Designing a minibinder against a bacterial nucleotidyl transferase domain

The target is a bacterial protein containing a polymerase nucleotidyl transferase domain. The site is mostly helical, with exposed aromatic side chains set among charged ones, and takes in a neighboring strand and loop.

Target sequence: MIELKALLKQRFSEEIEKVILYGSRVIGDADEYSDYDILIVLKHDYDWQYKYLIQDVCWEIDYKYDVLTDVKIISLKELHSLRGKQPYIQNALENGVLI

Starting binder, 94 residues: SKEEIKRLKRILRILKNGYRELKEDILEENGEIDEEDEKFIPSEFKERVEFLISGGVNLSKSEIKLLKKVFEKFPVTSLKSLEEAIEYLEKLAQ

A model of the two together, with the target as the first chain:
Amino acid sequence: MIELKALLKQRFSEEIEKVILYGSRVIGDADEYSDYDILIVLKHDYDWQYKYLIQDVCWEIDYKYDVLTDVKIISLKELHSLRGKQPYIQNALENGVLI
Amino acid sequence: SKEEIKRLKRILRILKNGYRELKEDILEENGEIDEEDEKFIPSEFKERVEFLISGGVNLSKSEIKLLKKVFEKFPVTSLKSLEEAIEYLEKLAQ
Repeated sequence: MIELKALLKQRFSEEIEKVILYGSRVIGDADEYSDYDILIVLKHDYDWQYKYLIQDVCWEIDYKYDVLTDVKIISLKELHSLRGKQPYIQNALENGVLI
Repeated sequence: SKEEIKRLKRILRILKNGYRELKEDILEENGEIDEEDEKFIPSEFKERVEFLISGGVNLSKSEIKLLKKVFEKFPVTSLKSLEEAIEYLEKLAQ
């Protein structure tokens, strides 16, 4: 996952606040077939097309390392909104590992 | 094949996240999803699918072909047809 963070910083440098790994890979009950649950926090608001460009970078990592990432994207502003209150977001913030 | 299943899962991930985000945006703005939103969500989701098919991101030709095939079968004209398209992809990815 270090290479994912580096690639995201290279392509989107000033837009990314933090990248969080969460879910079974952090809790320790993951098996070899488990997804990598990734939350990307952006500094600024964005549109859905920009989020798809970020997903494209994550797919490069998926293909290179033969893994499956499940990527969610949220802005700092959205963390304080209803979307930020969703269980999957709160779990990532409380139990995730900053990468 | 195993490679095809992984490609299906990647496509499934982006589509499911897009659907969830559309619902979340409406819930934040309106507090609920009403009958007008039930028409709006399929239209917005279809726009996202068309962006992917048109090469808006670096999908492979096989991934674009798969998207076209699925949404030809499930044209996404209602929430029900949208959910059916997602369920079809989920079954293919198993």

All structures and outcomes here are computed, so a change in binding is a prediction, never a measurement.

The binder's first helix runs past target W59, Y52 and K51 toward R83, while its second helix meets W48 and Y52. Mutations always refer to the binder, and each variant is built on and compared with the incumbent, the best design so far.

The first variant is E21L/E24Y. Both glutamates reach the target: E21 forms a salt bridge with K51, and E24 with R83. The pair seems to hurt predicted binding badly. No reliable pose emerges, perhaps because two acids have been removed from a basic patch. The starting design stays.

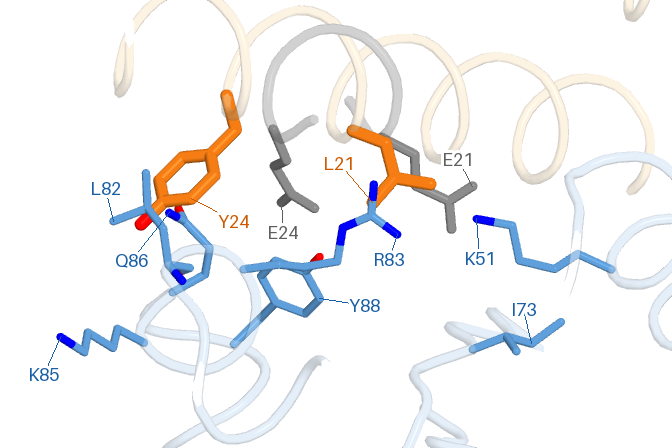
E21L/E24Y laid onto the earlier pose near target K51, R83 and Y88, with old side chains gray, new ones orange and target residues blue. The close-ups each come from a single predicted structure, whose polar contacts are dashed; the text follows the consensus of the predictions, so the two can differ.

Next is R13K/N17F/E28L/F51W. On the target, R13 pairs with D35, N17 hydrogen-bonds to the V71 backbone, E28 to S81, and F51 lies against W48, Q49 and Y52. If the binder takes on these mutations, its modelled engagement is enhanced, and this becomes the incumbent. The pose shifts. F17 nestles against target K51, Y52, Q55 and I73, K13 pairs with D62, W51 keeps its predecessor's partners, and L28 grazes L82. Binder R10 now pairs with target D56. Extra buried aromatic surface may explain the gain, though the credit is shared.

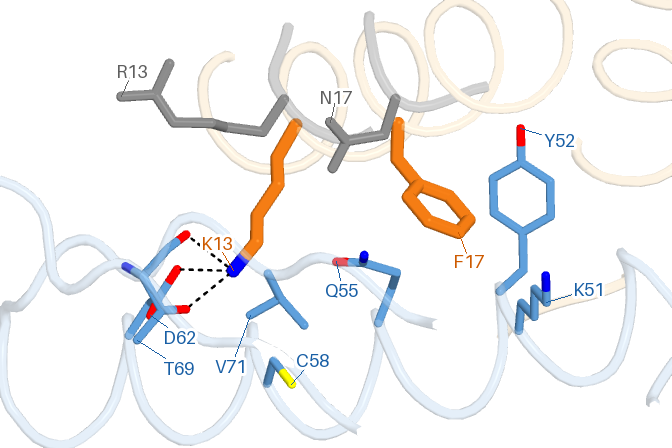
R13K and N17F with target K51, Y52, Q55 and D62.

R10M/E21R/L27Y/N58L alters R10, E21 (paired with target K51 and R83), L27 (against Q86) and N58 (brushing D56). Swap these in and the binder is predicted to be much weaker, with no dependable pose. Losing R10's charge and putting an arginine opposite basic residues are both plausible causes.

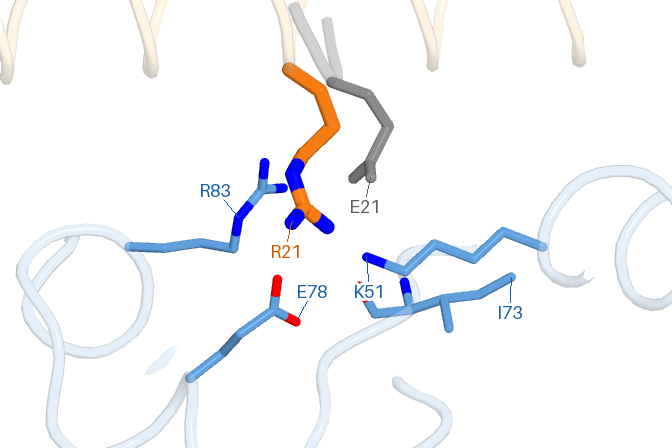
E21R laid onto the earlier pose, with target K51, E78 and R83.

In K6Q/R10S, the outgoing lysine rests on target Y63, and the arginine touches W59 as well as D56. The mutations seem to hurt predicted binding. Q6 retains Y63 and S10 hydrogen-bonds to W59, but the salt bridge to D56 is gone, which probably matters.

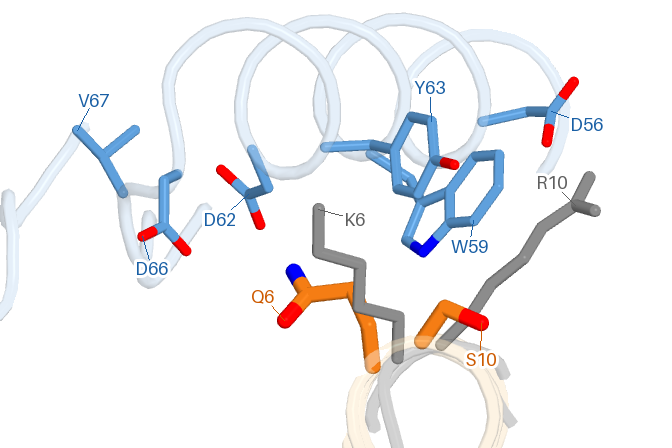
K6Q/R10S with target D56, W59 and Y63.

K6R/I53L revisits the lysine on target Y63 and changes an isoleucine with no lasting target contact. With this pair, engagement is expected to improve, and both mutations are kept. R6 spans target W59 and Y63, perhaps because arginine's flat end suits aromatic rings. L53 stays off the interface, while binder L28 gains contact with R83 and Q86.

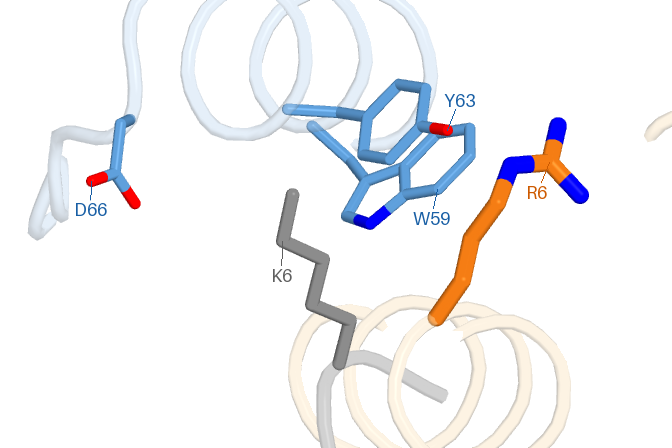
K6R with target W59, Y63 and D66.

R10Y/F17V/E21D/E24R changes the partners of target D56, Y52, K51 and R83, respectively. The result is a far weaker predicted binder, with no trustworthy pose. A lost charge, a lost ring and a reversed charge could each contribute.

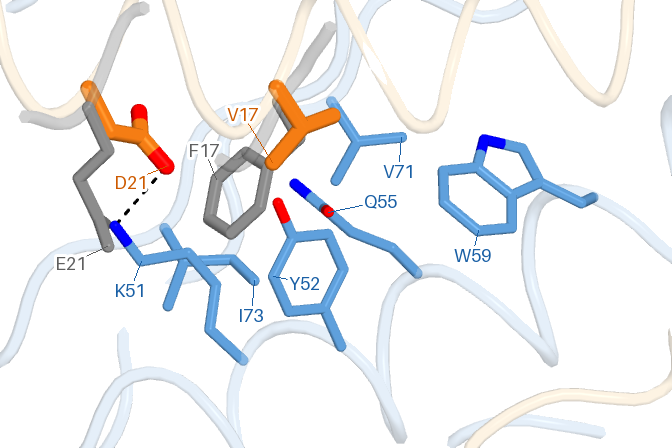
F17V and E21D with target K51, Y52 and Q55.

P42L/V57I combines a proline away from the interface with a loop valine touching target Y52, L53 and D56. The pair seems to help predicted binding and is carried forward. I57 contacts Y52 and D56, L42 makes no steady contact, and binder E24 gains a salt bridge with target K72. The larger side chain may fit better, but the contacts give no clear explanation.

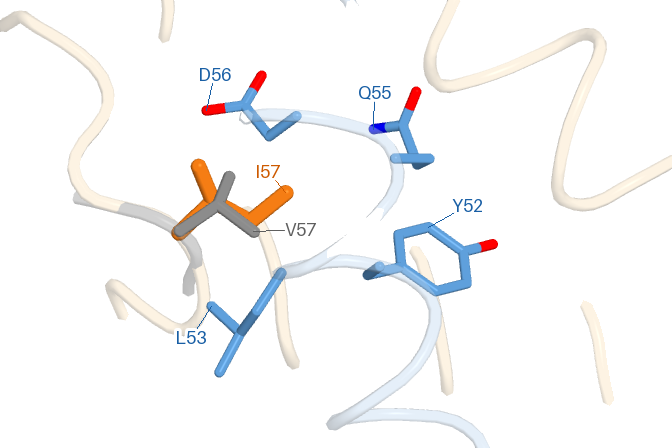
V57I with target Y52, L53 and D56.

In E3V/R20Y, E3 only skims target Y63, whereas R20 forms a salt bridge with D70. If the binder takes these on, its computed engagement is severely impaired. Neither new residue holds a contact, and binder E24 loses target R83 and Q86. The missing bridge to D70 is the likelier culprit.

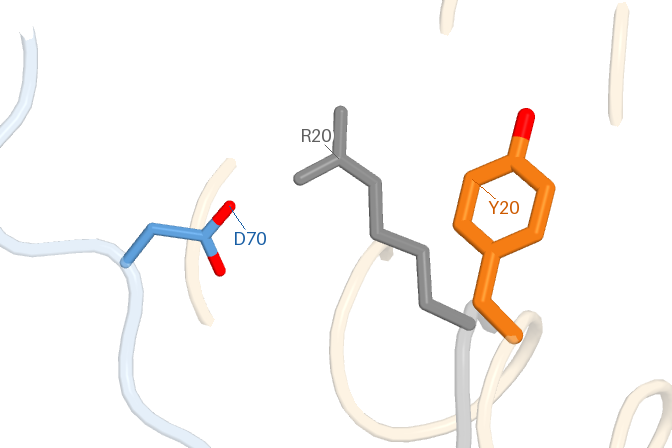
R20Y with target D70.

F17Y/E24D/R48T/I57K touches three residues gathered around target Y52, plus E24, which pairs with K72 and R83. Swap them in and predicted binding falls sharply, leaving no convincing pose. The surroundings of Y52 may dislike added polarity, and aspartate may be too short at position 24.

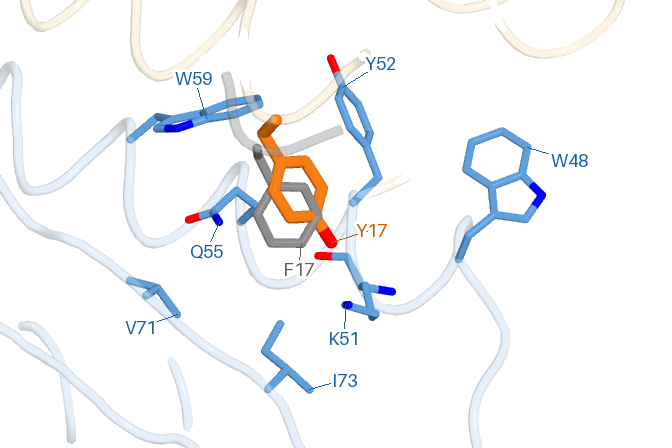
F17Y with target K51, Y52, Q55 and W59.

E21I/R48Y replaces the acid paired with target K51 and the arginine lying on W48 and Y52. This seems to do heavy damage to predicted binding. The binder cannot be placed with confidence, and stripping K51 of its partner is again a suspect.

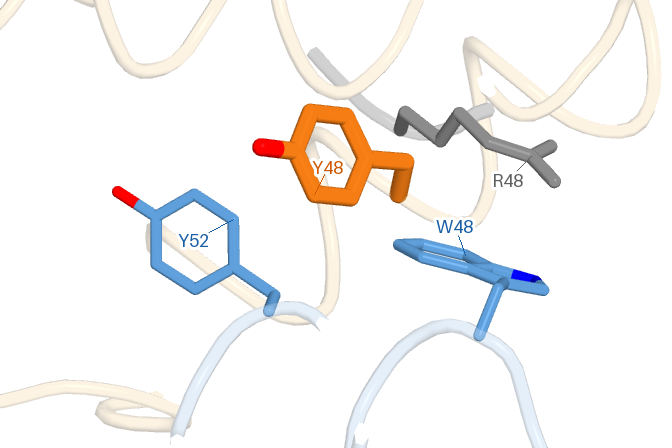
R48Y with target W48 and Y52.

In L28A/E44I, the leucine sits against target R83 and Q86, and the glutamate has no steady partner. With these mutations, modelled engagement is greatly impaired. The binder adopts a different pose, with I44 on target Y52 and A28 out of contact. L28 may have anchored the end of the first helix, or the new hydrophobic residue may favor a competing arrangement.

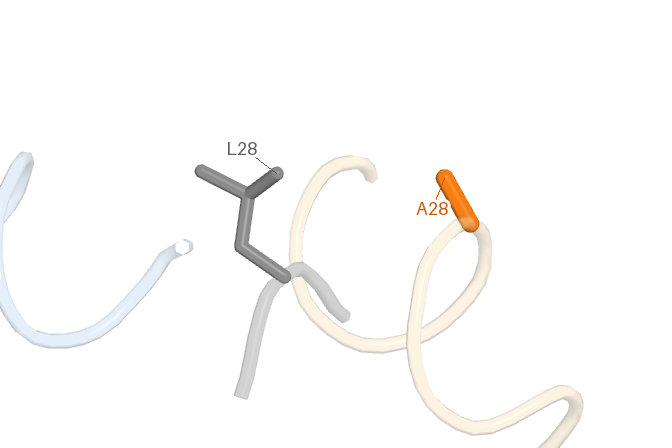
L28A, with the old binder laid onto the new pose and no target residue close enough to draw.

R6L/F17H/E24F/R48L changes R6 on target W59 and Y63, F17 beside Y52, E24 between K72 and R83, and R48 on W48 and Y52. The binder ends up much weaker in the prediction. L48 keeps its partners, but L6 loses W59, H17 loses K51 and I73, and F24 retains only Q86. The interface appears to thin all along the first helix.

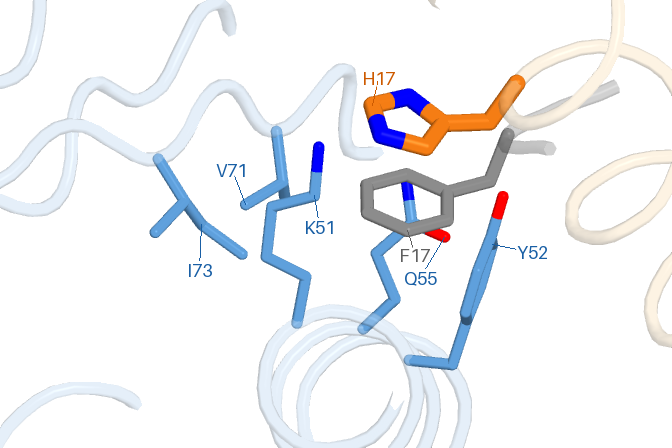
F17H with target K51, Y52, Q55 and I73.

R10F/F17S puts a ring in place of the arginine paired with target D56 and removes the ring beside Y52. It seems to hurt predicted binding a great deal. F10 lies against Q55, D56 and W59, while S17 hardly reaches Q55. The new packing apparently cannot replace both the salt bridge and the old ring.

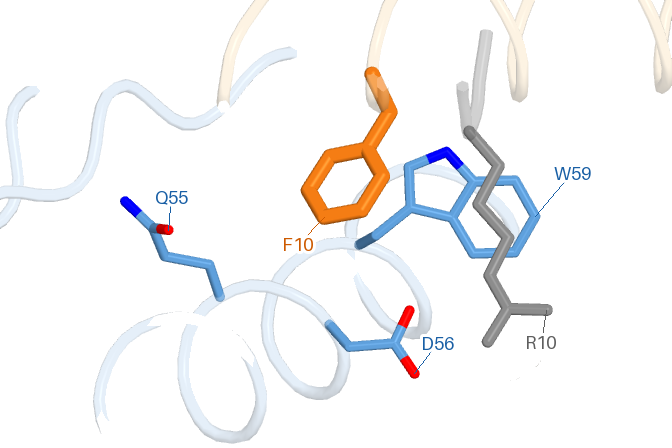
R10F with target Q55, D56 and W59.

In I14A/E21D/F40E/V49I, I14 touches target Y52 and E21 pairs with K51, while the other two have no steady target contact. If the binder takes on this set, its engagement is expected to be enhanced, making it the new incumbent. A14 meets target W59, D21 keeps the bridge to K51, and E40 and I49 remain off the interface. Alanine may let the helix settle closer, though its effect is not isolated. E21D evidently can be tolerated, despite its part in an earlier loss.

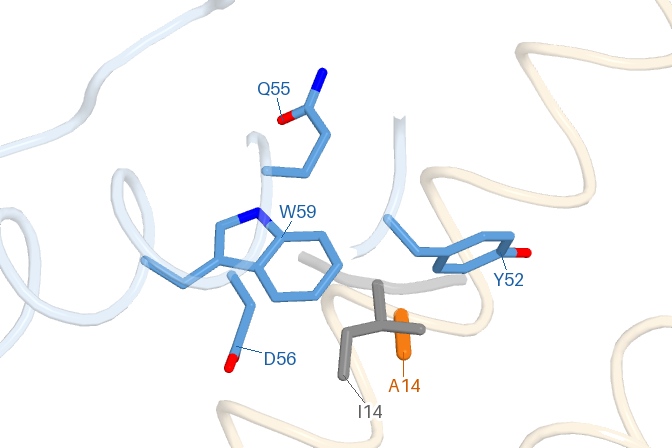
I14A with target Y52, Q55 and W59.

F17W/I57N alters the ring among target K51, Y52, Q55 and W59, and the isoleucine on Y52, L53 and D56. Swap these in and the predicted binder is weaker. W17 gains a hydrogen bond to the V71 backbone but leaves W59, and N57 loses L53. Poorer hydrophobic packing may outweigh the new bond.

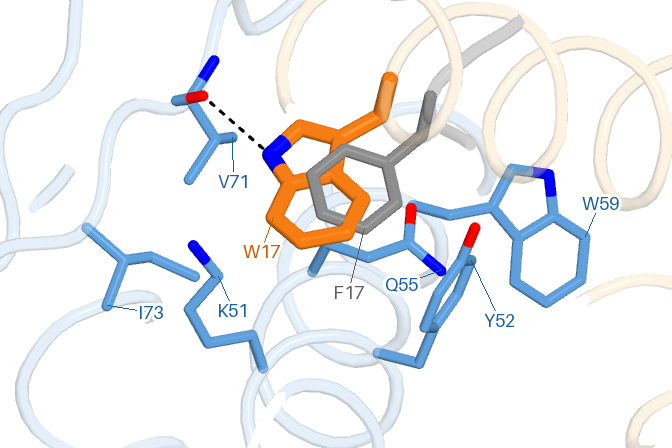
F17W with target Y52, W59 and V71.

R10W/E24K replaces the residues bridging to target D56 and K72. It seems to hurt predicted binding severely, and no credible pose is found. One charge pair is erased and the other becomes like charges, a likely explanation.

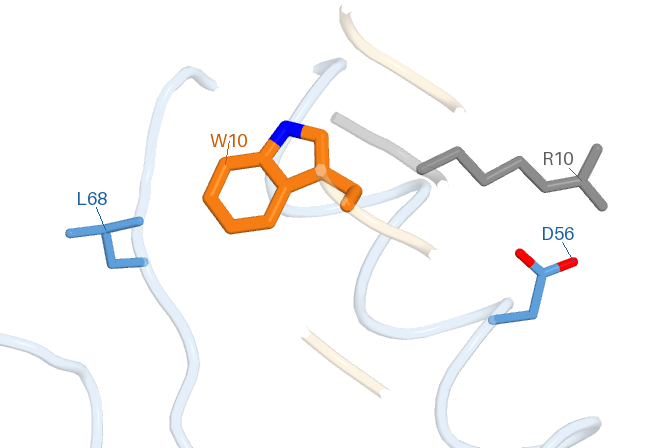
R10W laid onto the earlier pose, with target D56 and L68.

The best design overall is therefore the I14A/E21D/F40E/V49I variant, which also carries R13K/N17F/E28L/F51W, K6R/I53L and P42L/V57I. It is predicted to bind far better than the start, with a confidently modelled interface.

Final sequence: SKEEIRRLKRILKALKFGYRDLKEDILLENGEIDEEDEKEILSEFKERIEWLLSGGINLSKSEIKLLKKVFEKFPVTSLKSLEEAIEYLEKLAQ

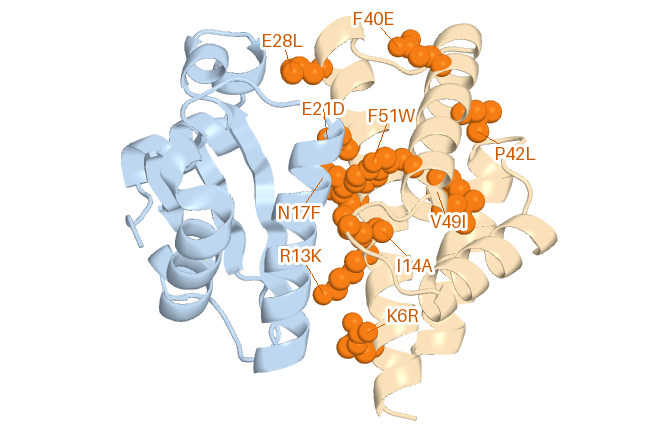
The final complex, with the target pale blue, the binder pale orange and side chains that differ from the start as orange spheres.

Since no mutation was tried alone, what this target wants has to be read from patterns. The predictions favor close packing around its W48, Y52 and W59, supplied by phenylalanine at binder position 17, tryptophan at 51, arginine at 48, isoleucine at 57 and a small alanine at 14. At either end of the first helix, they favor arginine at 6 on target Y63 and leucine at 28 against L82, R83 and Q86.

They also favor matched charges: binder R10, K13 and R20 opposite target D56, D62 and D70, and binder D21, E24 and D25 opposite K51, K72 and R83. Position 21 accepts either acid. The moves to avoid are neutralizing or reversing these charges, trading them for hydrophobic bulk, and making 57 polar. Every variant that replaced R10, F17, E24 or R48 was predicted to bind worse.